The target was a DNA-directed RNA polymerase sigma-70 factor from Myxococcia, one of the proteins that guide bacterial RNA polymerase to promoters. Its site was a largely helical surface, with nonpolar side chains flanked by charged ones.

Target sequence: MPPDRAADAAMYRYALGEDAAFGEVYDALAGRLYGYLLRRCGDRALAEDLVQQTFLRIHCNRGHFHEGAELLPWAYSIAHRLLIDAWRRAGRTLPTANDSAHEPCAEEVLAARAVALRFEAELRRMPESQRCAFELLKLEGLSLREAADSLGITVTAVKLRAHRAYAALRHALGDVADLGAS

The starting design was a 69-residue minibinder that laid four strands against this surface: MRFLMLPVAGRPRPFMVTRDERGRPHVALLFPNADEDGDVDAIMATPDGQRELTPRERAAAREFVRRNR

The two are predicted to dock like this:
């Protein structure tokens, strides 16, 4: 039996009131959530805190976990939301990757920054449904099924929304004729 | 080719920059592949529009994304 199915079953038992099943839920998730959060934020203390907050949310909302539901997509949706909220609250700015003598030259950095800004502008402009599907699949790295479960829609709907988002972004970025030209 | 991390929607995202034969920059915003662990997706921006990563670029991008997951 796949470990994810065992974890789903443990979470369902936990939701029904078997408190001892929490240990199995924790063992299935803790390392995966920590790795995910650490990769996204680069801060061990924040990643540890967000893992704790994720498990608190799972506990508080355990009554919503039905037989046959999938723990992993649900847990990642919670962790993702908490990370975004933490970043918004902190007003986070990123360290630049160009602190080393081996870094890209200024022209290369400027070109990439222009692309990043254009990408952000297009994300803000697109319909929320398309943005959310794209963000979960491409920015958060969820599978199609995980994204569908997180959004409460079908895999087919996720594919369509993500396809539309991807097409809009490719079109918008394909119009950037002045990459480093000005 | 060069790699860097830049903020996109308030989060660090990997970029690849290379240059064509005319010295013009080709920029790729990189993502983990949702359906295949260890692979990479990209949205390219070039002066001539979209293009796909070459096999060499894809291999390097996969390694950079893997290291920075």
């Amino acid at each position: 039996m796949p470990p994810d199915r065992a974890a789903d079953a443990a979470m369902y038992r936990y939701a029904l009131g078997e408190d001892a099943a929490f240990g199995e839920v924790y063992d299935a998730l803790a390392g995966r959530l920590y790795g995910y959060l650490l990769r996204r934020c680069g801060d061990r203390a924040l990643a540890e805190d967000l893992v704790q907050q994720t498990f608190l949310r799972i506990h508080c909302n355990r009554g919503h976990f039905h037989e046959g539901a999938e723990l992993l997509p649900w847990a990642y949706s919670i962790a993702h939301r908490l990370l975004i909220d933490a970043w918004r609250r902190a007003g986070r700015t990123l360290p630049t990757a160009n602190d080393s003598a081996h870094e890209p030259c200024a022209e290369e950095v400027l070109a990439a920054r222009a692309v990043a800004l254009r990408f952000e502008a297009e994300l803000r402009r697109m319909p929320e449904s398309q943005r959310c599907a794209f963000e979960l699949l491409k920015l958060e790295g969820l599978s199609l099924r995980e994204a569908a479960d997180s959004l409460g829609i079908t895999v087919t709907a996720v594919k369509l929304r993500a396809h539309r988002a991807y097409a809009a972004l490719r079109h918008a970025l394909g119009d950037v004729a002045d990459l480093g030209a000005s | 080719m060069r790699f860097l991390m830049l903020p996109v929607a308030g989060r660090p995202r990997p970029f690849m920059v290379t240059r064509d034969e005319r010295g013009r920059p080709h920029v790729a915003l990189l993502f983990p592949n949702a359906d295949e662990d260890g692979d990479v997706d990209a949205i390219m921006a070039t002066p001539d529009g979209q293009r796909e990563l070459t096999p060499r670029e894809r291999a390097a991008a996969r390694e950079f994304v893997r290291r920075n997951r």

The structures were computed, as was every judgment of whether a mutation helped, hurt or left binding alone; nothing was measured. Each variant was made from, and compared with, the best binder so far, called the parent sequence.

The first variant, P7F/L29D/E52D, was predicted to weaken binding greatly. In the binder, Pro7 had only grazed the target, Leu29 had rested against target Phe119, and Glu52 had formed a salt bridge with target Arg170. The variant could not be placed reliably, so its contacts were unknown. Burying a charge beside Phe119 was a plausible cause, though not an isolated one.

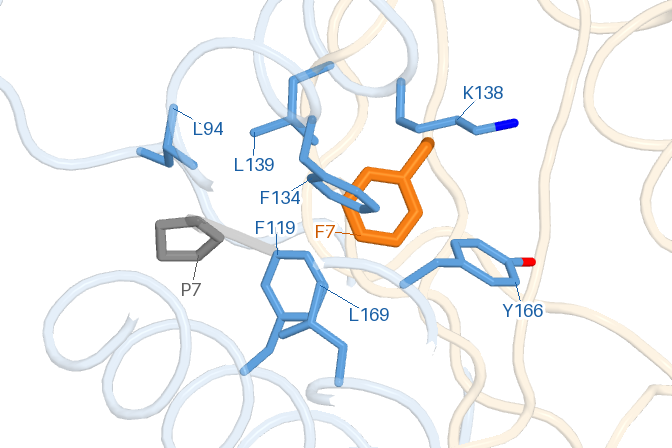
P7F is overlaid on the earlier pose, with the old side chain gray, the new one orange and target residues, including Phe119 and Phe134, blue. Here and below, any dashes link polar atoms that lie close in one sampled model; the text counts only contacts that most of the models share.

L6F/Q50K left predicted affinity about the same. Binder Phe6 kept the leucine's contacts with target Ala112 and Arg113 and also reached Val109 and Ala116, but binder Leu4 lost Val109. Binder Lys50 still hydrogen-bonded to target Arg170. The larger ring apparently redistributed packing without improving it.

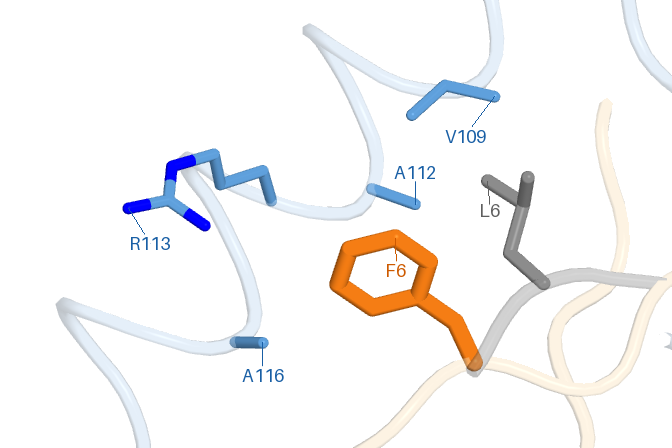
L6F is shown with target Val109, Ala112, Arg113 and Ala116.

With A34P, predicted binding was essentially unchanged. The binder's alanine had skimmed the target around Gly141, and proline merely brushed target Lys138, so little seemed to depend on either.

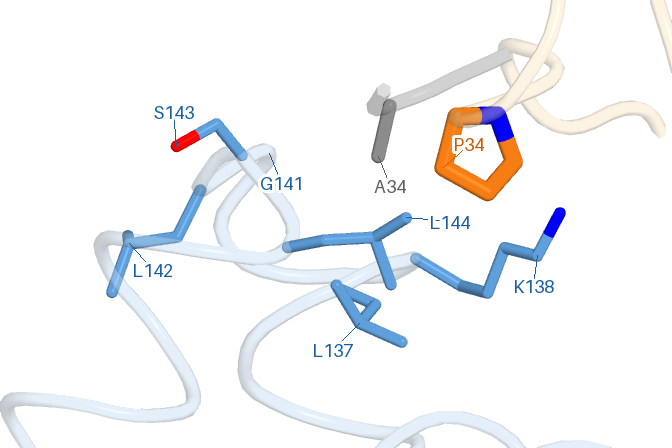
A34P appears with target Leu137, Lys138 and Gly141.

V27F/Q50Y made no appreciable difference to expected affinity. Binder Phe27 retained target Ala111, Ala112 and Val115 and added Glu108, while binder Tyr50 lay against target Arg170 without the former hydrogen bond. As the binder shifted, its Arg19 lost a salt bridge to target Glu107. Gains and losses may have cancelled.

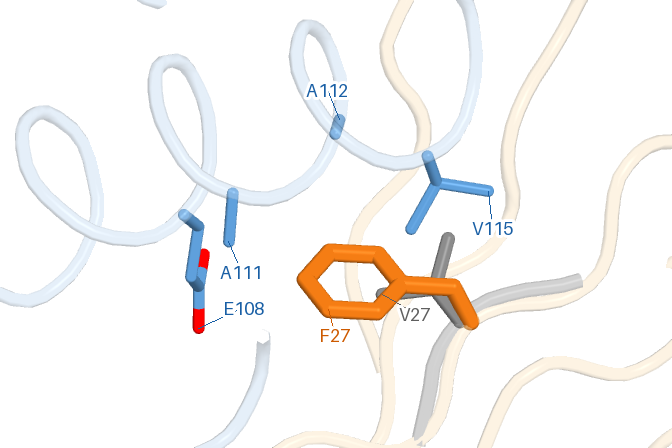
V27F is shown with target Glu108, Ala111, Ala112 and Val115, the old binder overlaid on the new pose.

P25K was predicted to strengthen binding. Proline, in the binder's third strand, had contacted only target Ala111. Lysine also reached target Glu108 and Leu179, made a backbone-to-backbone hydrogen bond with Leu179, and bonded to the backbone of Gly180. Unlike proline, lysine has a backbone NH and a long, positively charged side chain, which probably suited this spot between an acidic helix and the target's tail. This variant became the parent sequence.

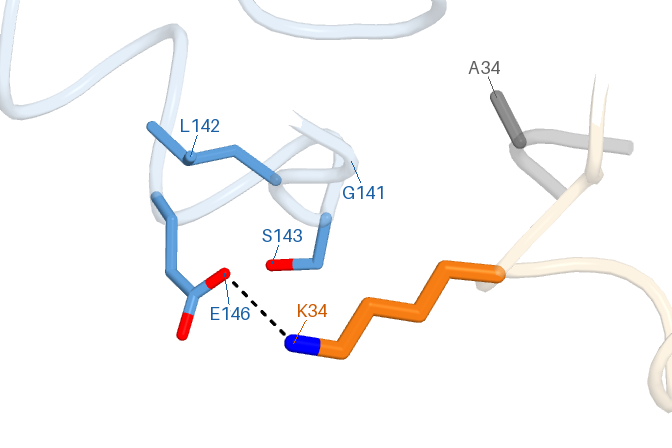
P25K is shown with target Glu108, Ala111, Leu179 and Gly180, the old binder overlaid on the new pose.

A9E/F15Q/R19S was a much poorer predicted binder. Binder Ala9 had hydrogen-bonded through its backbone to target Glu120, whereas glutamate brought a like charge close. Binder Gln15 replaced a ring covering target Ala112 and Ala116 with a polar group reaching only Ala112, and binder Ser19 gave up the salt bridges to target Glu107 and Glu108. Any of these could have contributed.

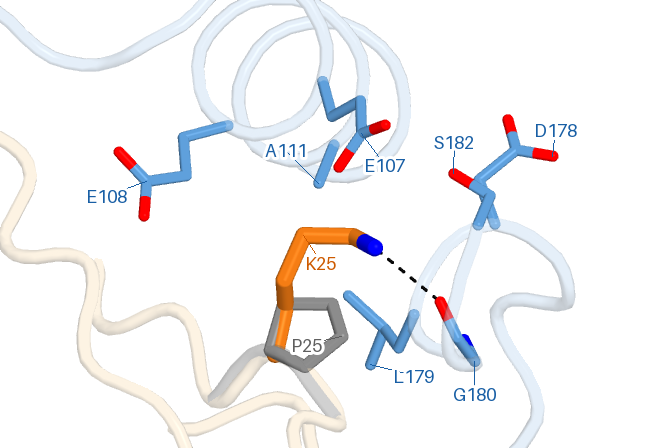

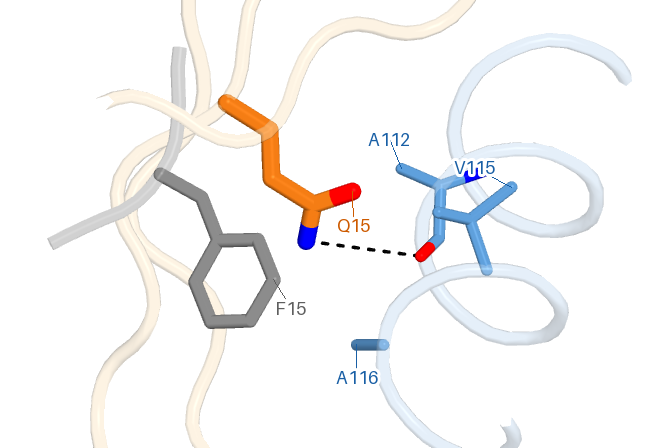

F15Q appears with target Ala112, Val115 and Ala116.

Predicted affinity was far lower for L6Q/A45H. Binder Gln6 scarcely reached target Ala112 and Arg113, where leucine had nestled. Binder His45 met target Leu173 instead of Val115, and nearby binder Ile43 lost target Phe134 and Leu169. Added polarity and bulk probably disturbed the nonpolar fit.

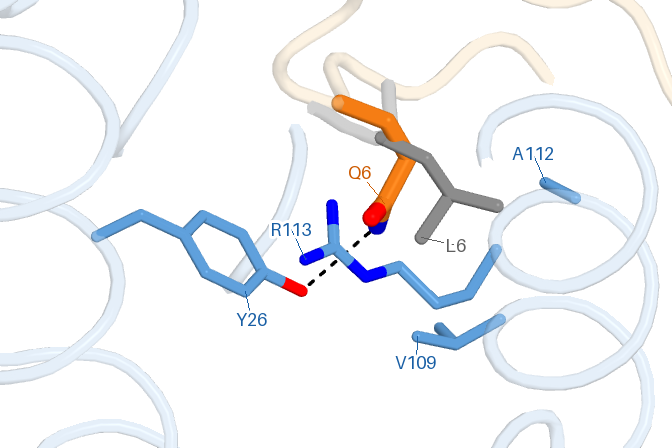
L6Q is drawn with target Val109, Ala112 and Arg113.

R13L was expected to leave affinity much as it was. Binder Leu13 stayed against target Leu139 but lacked arginine's hydrogen bond to that residue's backbone, suggesting that the bond was dispensable.

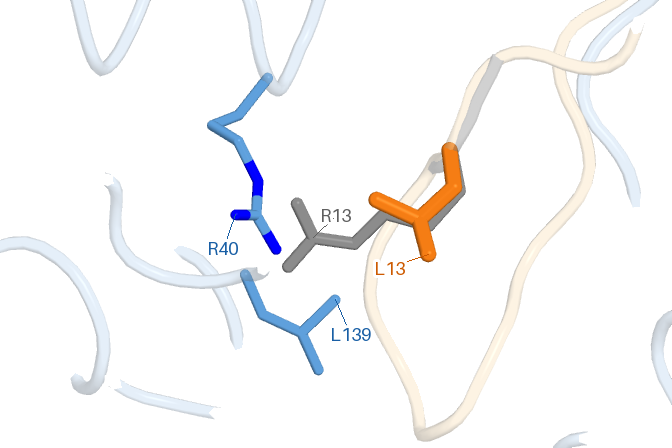
R13L is shown with target Arg40 and Leu139, the old binder overlaid on the new pose.

F31Y/A45D/F64Y was expected to reduce affinity sharply, and no dependable model of its complex emerged. Binder Phe31 had sat among target Phe119, Phe134, Lys138 and Leu139, and binder Ala45 against target Val115, while binder Phe64 had no lasting contact. A hydroxyl or, especially, a charge may have been costly in these largely nonpolar surroundings.

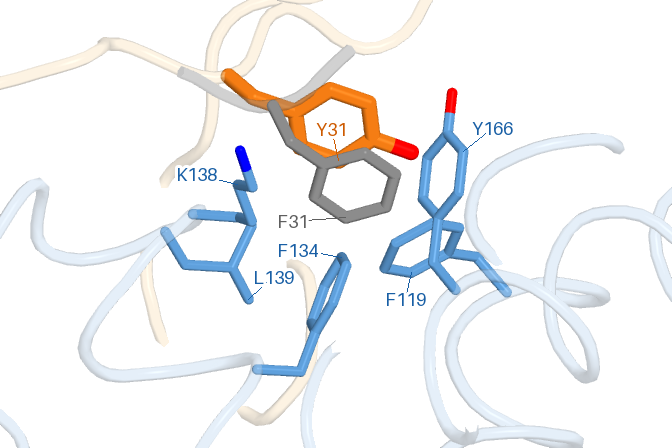
F31Y appears with target Phe119, Phe134, Lys138, Leu139 and Tyr166.

L4P/R19D was a poorer predicted binder. Binder Leu4 had covered target Pro104, Val109 and Ala112, whereas proline, which also suits strands badly, made only glancing contact. Binder Asp19 exchanged arginine's salt bridges for a negative charge near target Glu108, probably turning attraction into repulsion.

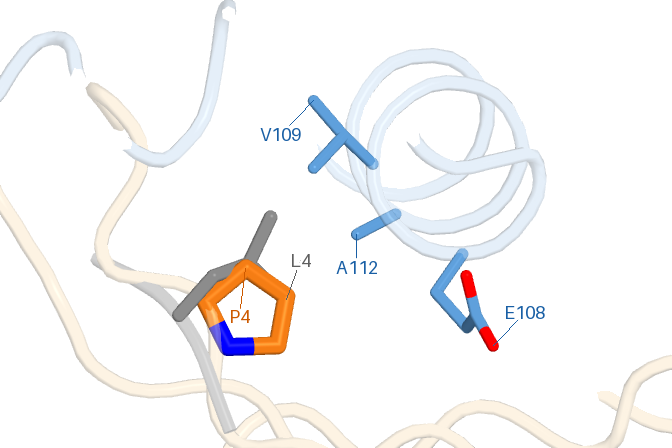
L4P is shown with target Glu108, Val109 and Ala112, the old binder overlaid on the new pose.

Predicted affinity held steady with T18S/Q50N. Neither residue at binder position 18 engaged the target. Binder Asn50 added a hydrogen bond to the backbone of target Arg170, which glutamine only leaned on in this parent sequence, but binder Ile43 lost target Phe134.

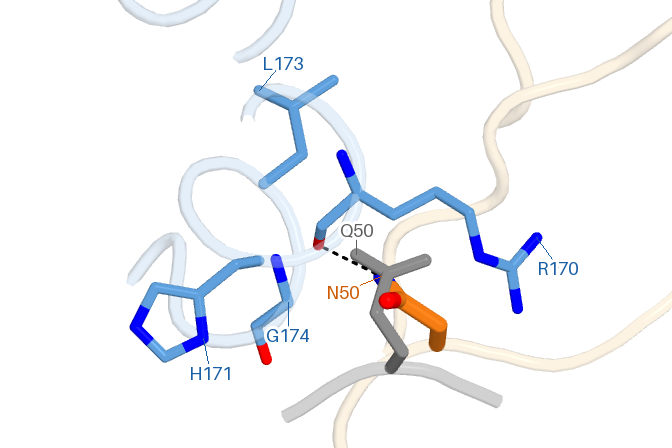
Q50N is drawn with target Arg170, His171, Leu173 and Gly174.

P12R/R13L/Q50N was expected to enhance affinity and became the parent sequence. Binder Asn50 again bonded to the backbone of target Arg170, binder Leu13 lost arginine's hydrogen bond and only grazed target Phe119 and Leu139, and position 12 remained out of steady contact. The binder shifted, bringing its Val8 against target Glu120 and its Arg11 near the like-charged target Arg39. R13L and Q50N had appeared separately in neutral variants, so P12R or the combination may have mattered, but the contacts did not explain how.

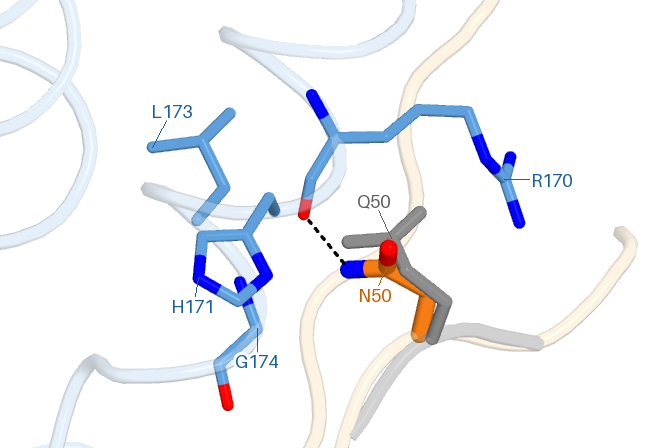
Q50N is shown with target Arg170 and Leu173, the old binder overlaid on the new pose.

For V17D/K25F/I43L, predicted affinity was lower. Binder Asp17 hardly touched target Glu108, where valine had packed. Binder Phe25 lost lysine's backbone bond to target Leu179 and the salt bridge it had by then formed with Glu107. Binder Leu43 kept isoleucine's contacts and added target Phe119, so suspicion fell more on the mutations facing the acidic patch.

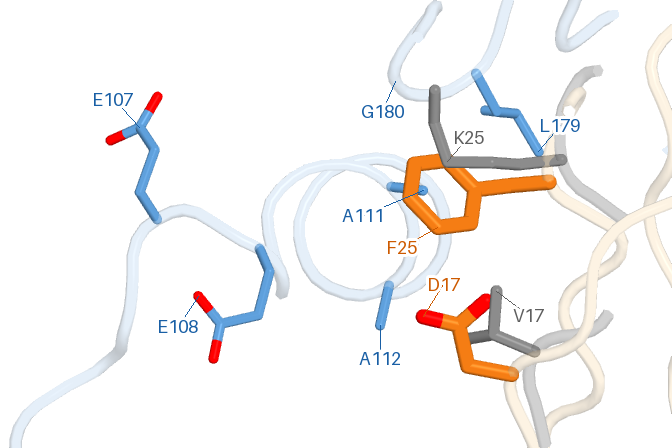
K25F and V17D appear with target Glu107, Glu108, Ala111 and Leu179.

R11F/V17K was about as good a predicted binder as the parent sequence. Binder Phe11 traded a salt bridge with target Glu140, and a like-charge approach to target Arg39, for broader packing that included target Arg40, His80 and Glu135. Binder Lys17 lay against target Glu108 as valine had, while binder Arg19 lost its salt bridge there. These exchanges seemed to balance, and neither mutation was kept.

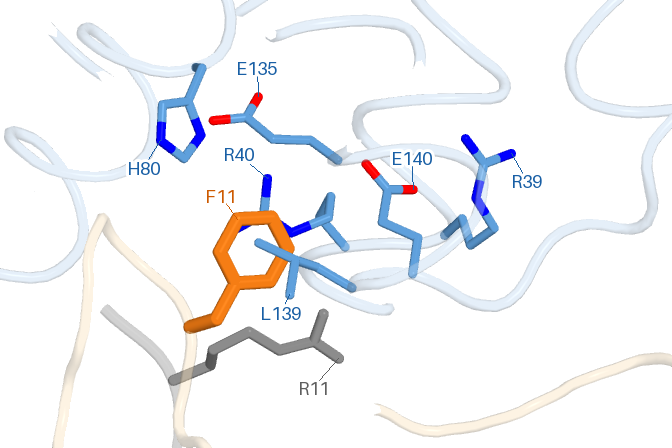
R11F is drawn with target Arg39, Arg40, His80, Glu135, Leu139 and Glu140.

L4I/F31Y/I43T was predicted to weaken binding. Binder Ile4 exchanged target Ala112 for Glu108, and binder Tyr31 kept phenylalanine's aromatic neighbours. Binder Thr43 hydrogen-bonded to target Tyr166 and Arg170 but lost isoleucine's packing against Tyr166, Leu169 and Leu173. Polar bonds may have been a poor substitute for that hydrophobic contact, although binder Lys25 also let go of target Leu179.

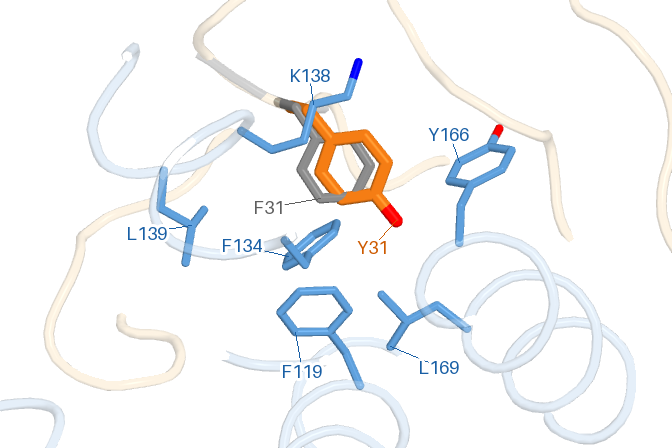
F31Y appears with target Phe119, Phe134, Tyr166 and Leu169.

L13R/K25P/N50Q, which restored three starting residues, was expected to reduce affinity. Binder Arg13 settled against target Leu139, and binder Gln50 held target Arg170 as asparagine had. Binder Pro25 kept only target Ala111, losing Glu107, Glu108 and Leu179. Given the earlier result for P25K alone, this loss was the likeliest cause.

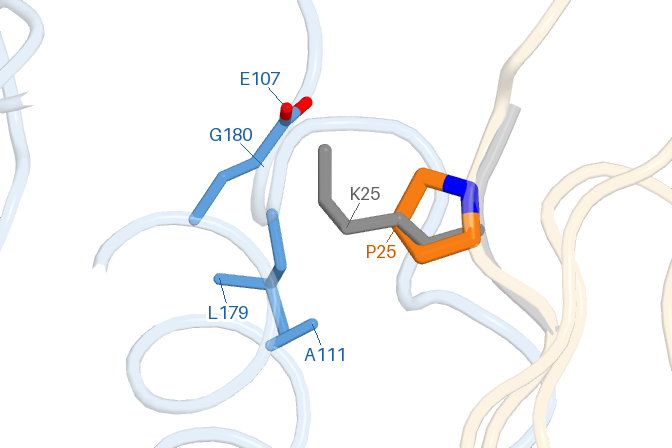
K25P is shown with target Glu107, Ala111, Leu179 and Gly180, the old binder overlaid on the new pose.

R12W/L29I was a better predicted binder, and both mutations were kept. Binder Trp12, like arginine, made no persistent target contact, and binder Ile29 met target Phe119 as leucine had. The pose shifted, but the contacts offered no clear explanation. Isoleucine's preference for strands may have helped, though neither mutation was tested alone.

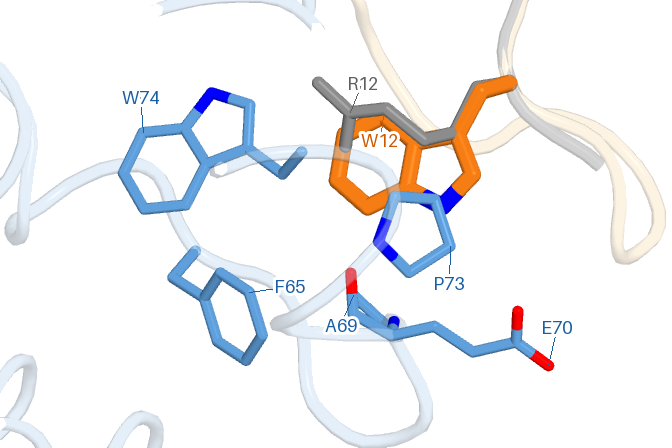
R12W is shown with target Phe65, Pro73 and Trp74, the old binder overlaid on the new pose.

That variant was the best overall, carrying P12W/R13L/P25K/L29I/Q50N relative to the start, and its complex was modelled with confidence. Its predicted affinity was far higher than the starting design's.

Final sequence: MRFLMLPVAGRWLPFMVTRDERGRKHVAILFPNADEDGDVDAIMATPDGNRELTPRERAAAREFVRRNR

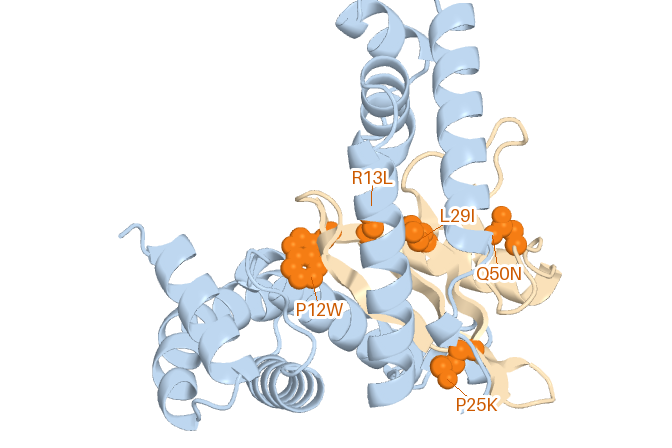
The final complex has the target in pale blue, the binder in pale orange and the side chains that differ from the start as orange spheres.

Against this target, the predictions favored a nonpolar sheet face with polar partners at its edges. Binder Leu4, Leu6, Phe15 and Val27 covered the target helix around Ala112. Binder Val8, Ile29 and Phe31 gathered around target Phe119, while binder Ile43 and the small Ala45 met the helix bearing target Tyr166 and Leu173. At the edges, the preferred residues were binder Arg19 and Lys25 facing target Glu107 and Glu108, with Lys25, the only mutation to help when tested alone, also holding the target's tail. Binder Asp41, never varied, paired with target Lys138, and binder Asn50 bonded to target Arg170, though position 50 tolerated several side chains.

The predictions argued against proline at binder positions 4 and 25, acidic residues at 9, 17 and 19 beside target glutamates, aspartate at 29 or 45, and polar replacements at 6, 15 and 43. Most of these warnings came from combined mutations, so they remained inferences about any single position.